Designing a minibinder against a Curtobacterium mRNA interferase

The surface in question belongs to an mRNA interferase from Curtobacterium sp. Leaf261. Built from short helical stretches, strands and loops, it mixes nonpolar side chains with small polar and charged ones. The binder is an 85-residue miniprotein. Every structure and every effect on binding described here is a computer prediction, not a measurement.

Target sequence: MVIRRGDVHWARLTQTDGLVKRRPVLVVQADRFNRSRIGSVLVVPLTSNTAAGEYPGNVFVPSSVSGLARDSVVTTPEVRSLQRHEVDERIAELPLSLVRDVDRGLRLVLGL

Starting binder: NQLPSRYFDKEELRKNLKKPAKDIRVMLSRGFKGNAFSYIEEAIEVAGDPKVTRKLLRIVKRYQKKHGVDLSGIINMIEAALAAQ

Folding the sequences together gives this model.
């Protein structure tokens, strides 16, 4: 399976209650690392709580762009490190414009 | 056509804009003008075709008129892109 920055995948995430749930995530790890033998992948979850789109640094993604059933928001502060085997099938490739919006959001929330 | 876009297909953009028009209207209806600006800019770049640029301009102008919202920033960008083509 090819993992590329800017793609949306299903992934198995551990929730706050300790249960593992299948959730959509955006790959934010640089492709140099995605092509390496590193066992981990940096991702940001998407949430269907579209009110989160008003939070600085978050990025709204229409359902027609993500291929998900609902409109969603990339929650840039919620960077997660997953094992490569926890990343499942690709759902969509985001437009470069939205990836750039996420880049700005990450720089904002990380202080870069 | 010079920059690869894995989301937009050049020939599909040149053929019809039904999907992009829907995406644009959803972004605008939610108040995300910045998203719409960037999205349209990419579509114009990938298509490389003034016919597509003019159609996108009409879509945005109609939305502005119908909904009474100020989209002059997006309109100015599209007009500048059209003039450069």

Each trial mutates the current lead, meaning the best binder so far, and is compared with it. The first lead is the starting binder, which has no reliably predicted position on the target.

Trial 1. Problem: D23R/F32L reverses a charge in the binder's helix 2 and shrinks a nonpolar loop residue. Neither original residue has a known partner on the target. What happens to predicted affinity? Solution: It falls, and both mutations are dropped. The variant also lacks a dependable pose, so contacts offer no explanation.

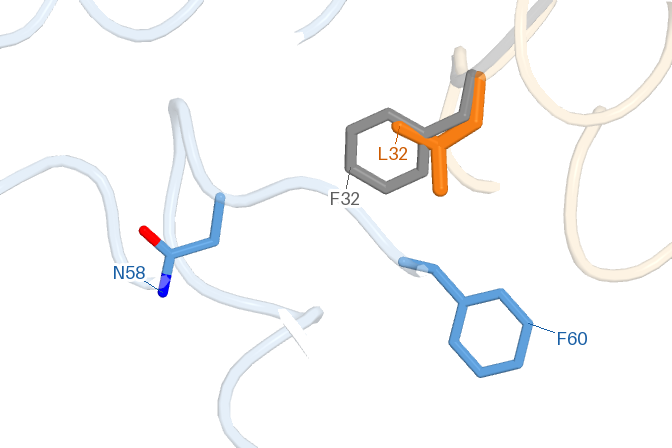
F32L in a superposition of the two designs near target N58 and F60, with the old side chain gray, the new one orange and target residues blue. Here and below, any dashes link polar atoms that lie close in one sampled model; the text goes by what most predictions agree on, which may be fewer bonds.

Trial 2. Problem: M27F replaces a flexible methionine in helix 2, with no established contacts, by a rigid aromatic ring. How does the variant rank? Solution: It ranks lower, and the current lead stays. The binder's placement remains uncertain, so this says little about what the ring might touch.

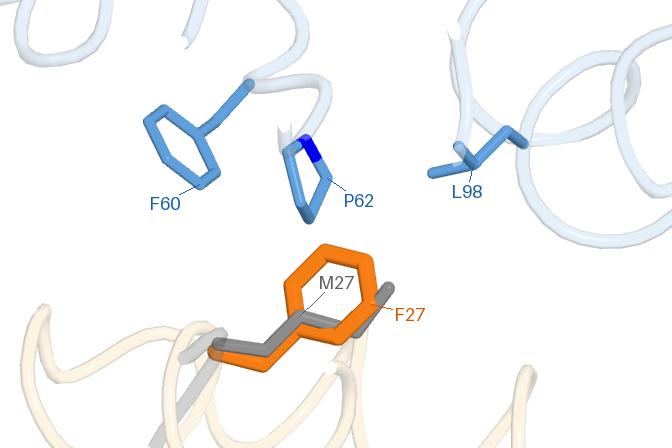
M27F with target F60, P62 and L98.

Trial 3. Problem: S38A removes a hydroxyl from helix 3, again at a position without defined contacts. What is the effect? Solution: The mutation is predicted to be harmful and is discarded. Alanine generally suits helices, but no trustworthy complex emerges to show why it fares worse here.

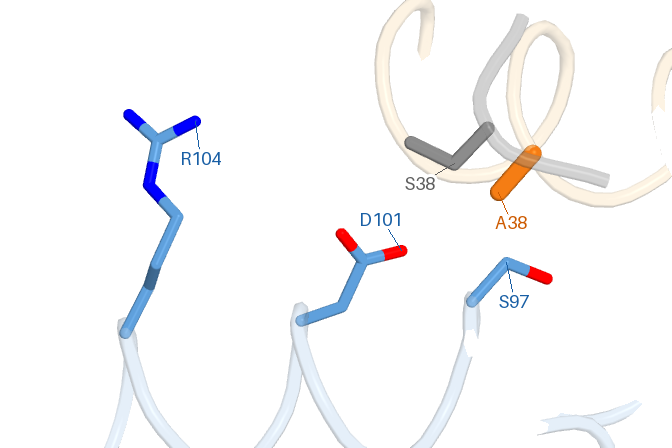
S38A with target S97, D101 and R104.

Trial 4. Problem: R6F/D23Q removes a positive charge from the binder's N-terminal loop and a negative one from helix 2. Neither has an assigned partner. Where does the pair land? Solution: It comes out behind in the prediction and is not kept. With the pose still unresolved, the cause is unknown.

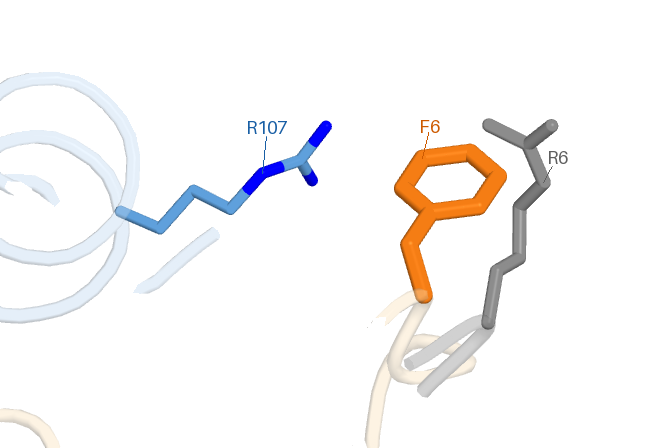
R6F near target R107, with the two designs superposed.

Trial 5. Problem: P4R/V26A/N35S replaces a loop proline with arginine and shortens side chains in helices 2 and 3. None of the old residues has defined contacts. How does predicted affinity respond? Solution: It rises sharply, a confident pose appears, and this variant becomes the current lead. Binder A26 rests against target P62, binder S35 hydrogen-bonds to target D101, and binder R4 grazes target L96. Smaller side chains may let the helices approach more closely, but no single mutation can be credited.

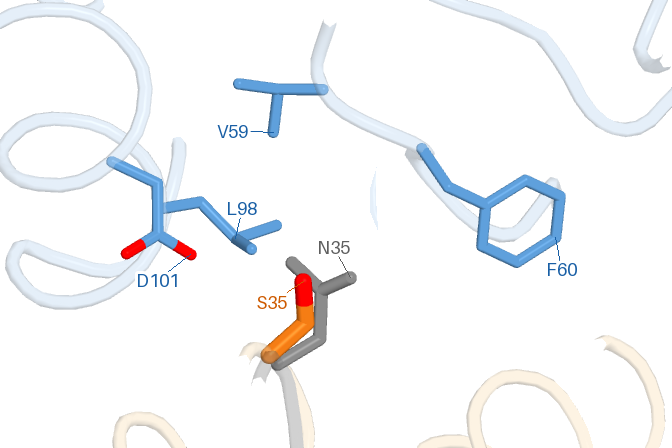
N35S with target V59, F60, L98 and D101.

Trial 6. Problem: Y7E/F32M/Y39M replaces three aromatic residues. Binder Y7 lies against target V65, L94 and P95, loop residue F32 against target G53 and F60, and Y39 in helix 3 against target P95. How does the variant fare? Solution: Predicted affinity is much lower, and the current lead stands. The pose is no longer reliable. Losing broad rings and putting a charge beside a nonpolar patch are plausible causes, though their shares cannot be separated.

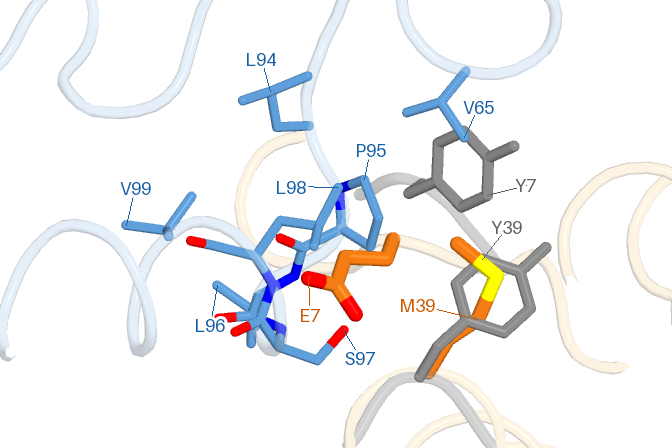
Y7E and Y39M in a superposition of the two designs, with target V65 and L94 through V99.

Trial 7. Problem: Y7F/F8N/E42K removes the hydroxyl from binder Y7, makes its loop neighbor polar and reverses a charge in helix 3. Binder Y7 covers target V65, L94 and P95, while F8 just brushes P95. Binder E42 packs against target P95 and L96 and hydrogen-bonds to the backbone of L96 and S97, as well as the S97 side chain. What follows? Solution: The variant ranks lower and is set aside. It adopts a different pose, with binder F7 against target S64, K42 only skimming that serine, and N8 without a lasting contact. Lysine cannot accept hydrogen bonds from backbone NH groups as glutamate can, which may contribute to the shift.

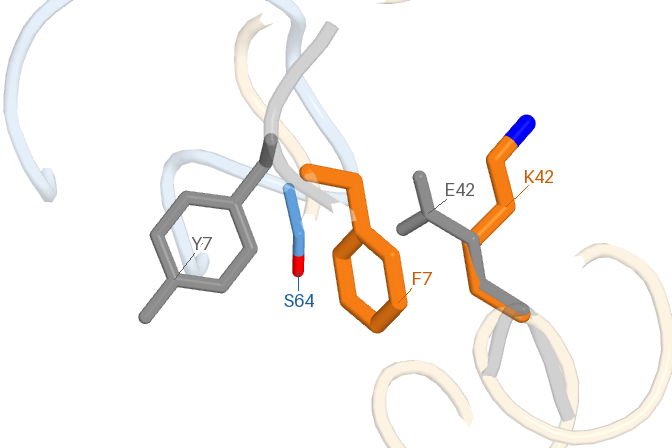
Y7F and E42K near target S64, with the two designs superposed.

Trial 8. Problem: K19N/Y39S/E42Q alters binder K19 in helix 2, which hydrogen-bonds to the backbone of target S64, along with Y39, which lies on target P95, and E42, which bonds to target L96 and S97. What is the predicted result? Solution: The combination is very harmful in the prediction and is rejected. No convincing pose remains. Asparagine has less reach than lysine, serine lacks the ring, and glutamine is a weaker acceptor than glutamate, so any of them could be responsible.

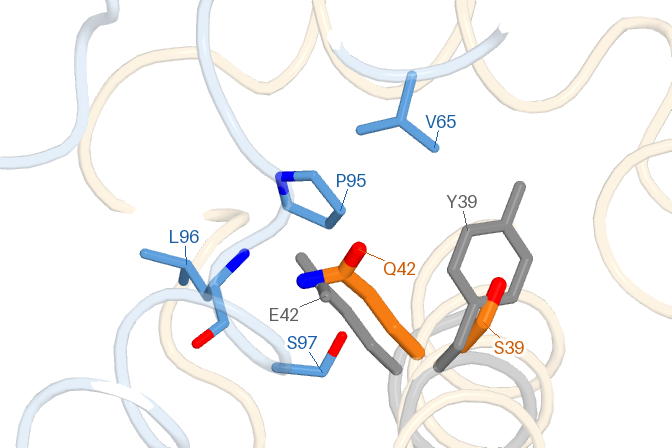
E42Q and Y39S in a superposition of the two designs, with target V65, P95, L96 and S97.

Trial 9. Problem: Y7M exchanges the binder's ring on target V65, L94 and P95 for a flexible nonpolar chain. How do the designs compare? Solution: Predicted affinity falls steeply, so Y7 stays. This mutation alone costs the binder its confident pose. Nonpolar character seems insufficient here, and the patch probably needs tyrosine's flat shape, perhaps also its hydroxyl.

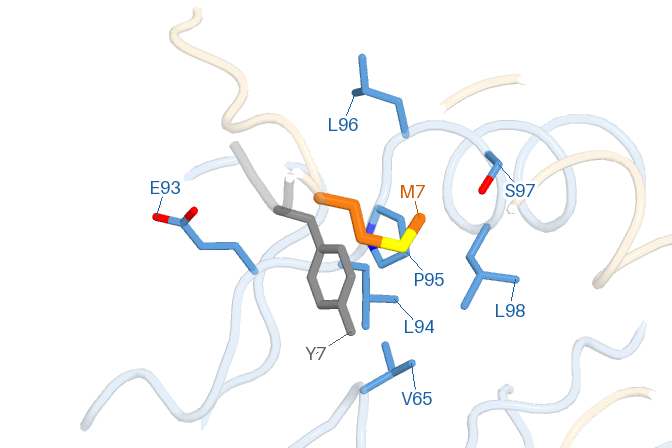
Y7M in a superposition of the two designs, with target V65 and E93 through L98.

Trial 10. Problem: K22R swaps one long, positive side chain for another in helix 2, where the lysine leans on target S64. What does this do? Solution: It is predicted to be harmless but brings no clear gain, and the current lead keeps K22. Arginine leans on the same serine, suggesting that either chain can supply this contact.

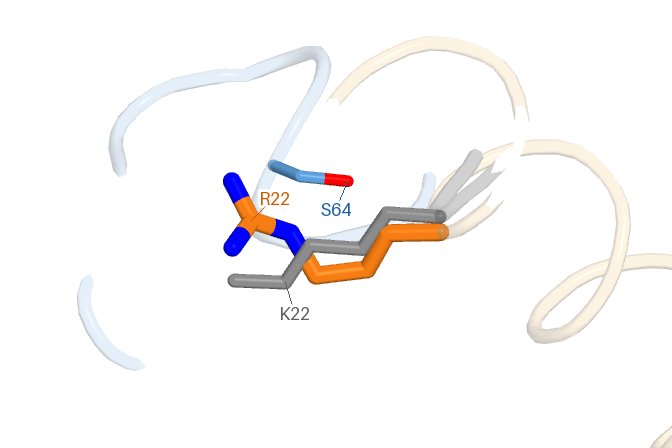
K22R with target S64.

Trial 11. Problem: S5K puts a long, charged side chain in the N-terminal loop, where serine makes only glancing contact with target L96. Which way does the prediction go? Solution: The variant comes out behind and is not carried forward. Binder K5 finds no steady partner. So faint a lost contact hardly explains the result, although extra positive charge beside binder R4 and R6 might unsettle the loop.

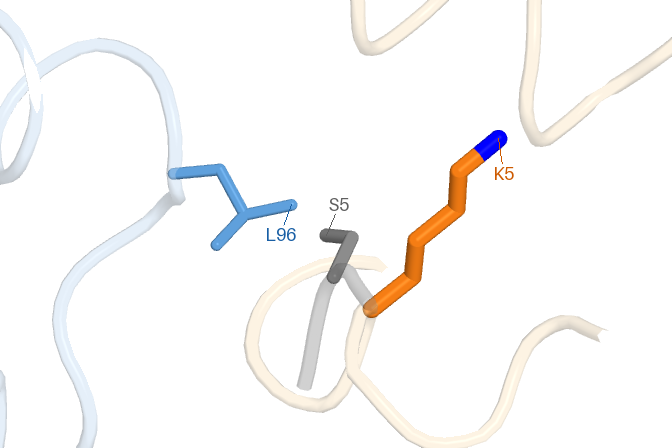
S5K with target L96.

Trial 12. Problem: Q2S/F32K shortens binder Q2, which has no lasting target contact, and puts lysine in place of the ring lying on target G53 and F60. How does it rank? Solution: It ranks higher and becomes the current lead. Binder K32 still packs against target F60 and now hydrogen-bonds to the backbone of G53, while S2 stays unengaged. A salt bridge between binder R30 and target D71 is lost. Lysine's nonpolar stem and polar tip may suit this spot, but a contribution from Q2S cannot be excluded.

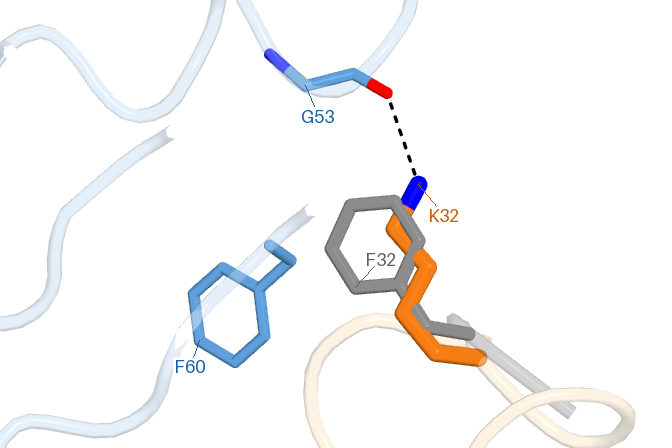
F32K with target G53 and F60.

Trial 13. Problem: Y7F/L17R/D23H changes the binder's tyrosine on target V65, L94 and P95, plus two residues in helix 2. Binder L17 has no regular target contact, while D23 hydrogen-bonds to target S64 and touches V65. What is the outcome? Solution: Predicted affinity is far lower, and all three are dropped. The pose becomes uncertain. Both variants carrying Y7F have now fared worse, which hints at a role for the hydroxyl, but histidine could disturb the S64 contact and arginine could disturb the binder's own fold.

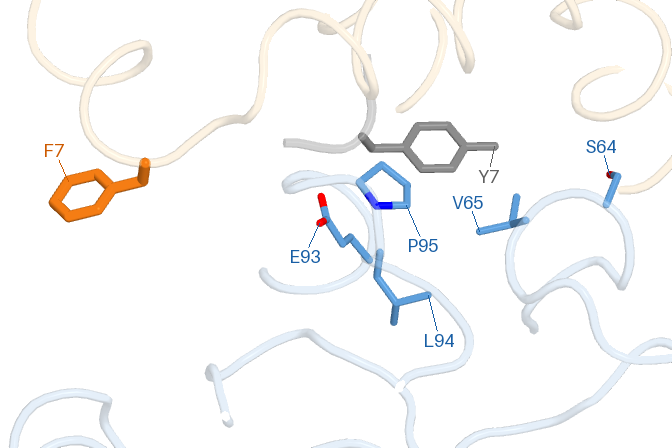
Y7F in a superposition of the two designs, with target S64, V65, E93, L94 and P95.

Trial 14. Problem: D23N/K32Y neutralizes the binder's aspartate on target S64 and V65 and replaces the lysine that bonds to target G53 and packs on F60. How does predicted affinity move? Solution: It falls, and the current lead is retained. Binder N23 keeps the old contacts and adds target P62. Binder Y32 rests on target G53 and F60 without the backbone hydrogen bond. Elsewhere, binder K19 gains packing against target S64 and binder S38 against target S97, while binder R6 loses its packing on target R4, and binder K22 on target S64. The missing bond or the removed charges may explain the decline.

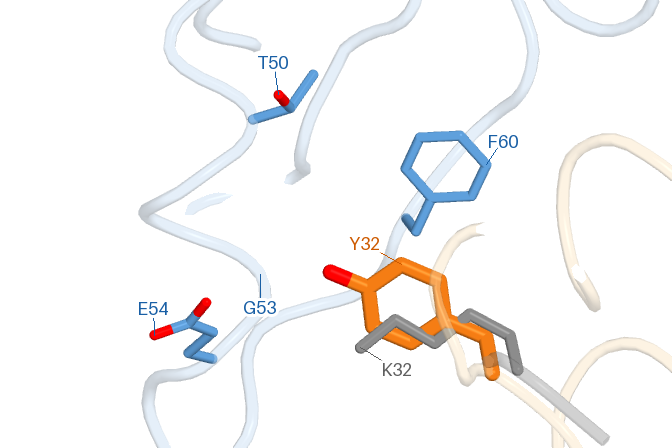
K32Y with target T50, G53, E54 and F60.

Trial 15. Problem: R6G removes a side chain from the N-terminal loop. Binder R6 forms salt bridges with target D7 and E93 and packs against target R4 and E93, but also sits near the like charges of target R4 and R90. What is the net effect? Solution: The variant ranks far lower, so R6 stays. Binder G6 makes only a backbone hydrogen bond to target E93. Binder R4 now packs against and forms a salt bridge with that glutamate, and binder S38 settles on target S97, without making up the loss. The original salt bridges apparently outweigh the repulsion, and glycine may also loosen the loop.

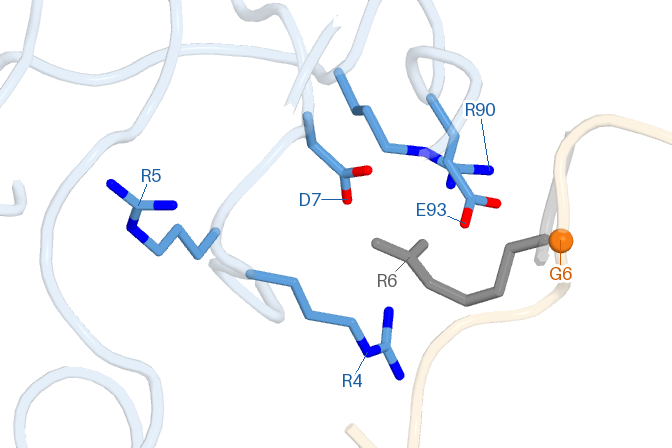
R6G with target R4, R5, D7, R90 and E93.

Trial 16. Problem: F8H/K19Y/S38T alters binder F8 and S38, which lightly touch target P95 and S97 respectively, and binder K19, which bonds to the backbone of target S64. How does it compare? Solution: It comes out far behind in the prediction and is abandoned. The binder has no dependable placement. Tyrosine may be unable to reproduce lysine's bond, although the other mutations could matter as much.

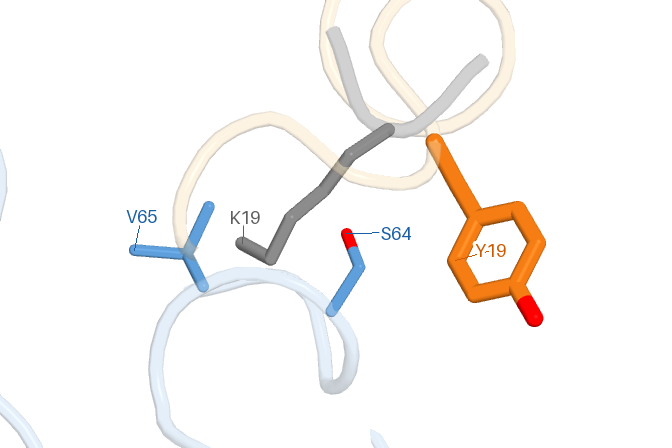
K19Y with target S64 and V65.

Trial 17. Problem: Y7K/M27W replaces the binder's ring on target V65, L94 and P95 with a charged chain, and enlarges binder M27, which packs against target P62 and L98. What does the prediction say? Solution: Predicted affinity falls a long way, and neither mutation is kept. The confident pose disappears. Since replacing Y7 alone did the same in trial 9, Y7K could account for this, leaving tryptophan's effect unknown.

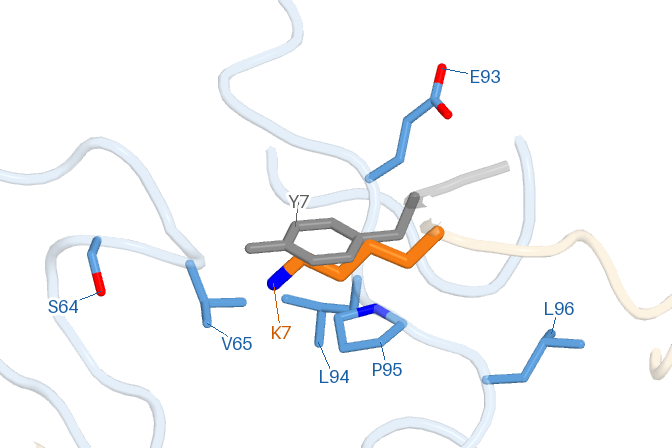
Y7K in a superposition of the two designs, with target S64, V65 and E93 through L96.

Trial 18. Problem: M27F places a phenyl ring where the current lead's methionine meets target P62 and L98. How does it fare? Solution: It is predicted to be helpful and is adopted. Binder F27 keeps both contacts and also reaches target F60, and the salt bridge between binder R30 and target D71 returns. The ring probably fills this nonpolar patch more completely. The same mutation ranked lower in trial 2, so its benefit seems to depend on a binder that is already well seated.

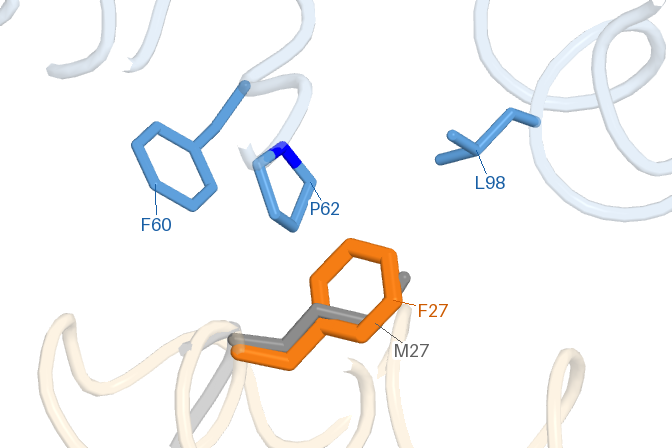
M27F with target F60, P62 and L98.

The best design overall comes from trial 18 and carries Q2S/P4R/V26A/M27F/F32K/N35S. It has a confidently modelled interface and far higher predicted affinity than the starting binder.

Final binder: NSLRSRYFDKEELRKNLKKPAKDIRAFLSRGKKGSAFSYIEEAIEVAGDPKVTRKLLRIVKRYQKKHGVDLSGIINMIEAALAAQ

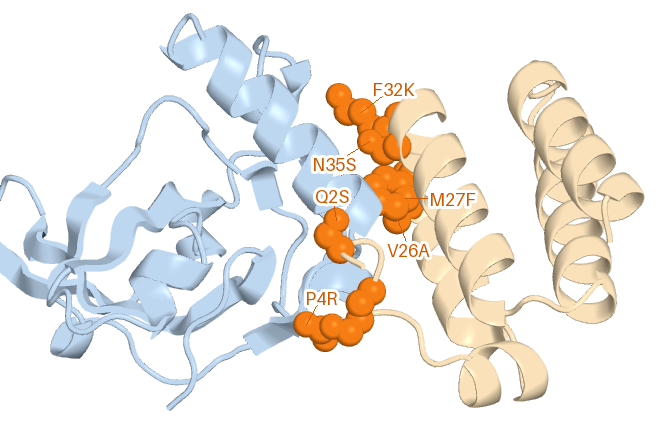
The whole final complex, with the target pale blue, the binder pale orange and side chains that differ from the start shown as orange spheres.

The predictions favor aromatic side chains on two nonpolar patches of this target. Binder Y7 covers target V65, L94 and P95, with binder Y39 also on P95. Binder F27 covers target F60, P62 and L98, with the small binder A26 beside it on P62.

Around these patches, the predictions favor matched polar partners. Binder R6 pairs with target D7 and E93. Binder R30 pairs with target D71, hydrogen-bonds to T50 and packs on T50 and F60. Binder K32 lies along target F60, bonds to the G53 backbone and, in the final model, forms a salt bridge with E54. Binder K19 and D23 hydrogen-bond to target S64, where binder position 22 can pack with either lysine or arginine. On helix 3, binder S35 bonds to target D101, binder S38 rests on target S97, and binder E42 bonds to target L96 and S97.

The clearest changes to avoid, each tested alone, are methionine at binder position 7, glycine at 6 and, less severely, lysine at 5. Every variant that replaced binder K19, D23, Y39 or E42 also ranked lower, but always alongside other mutations, so the case for keeping those side chains is less certain.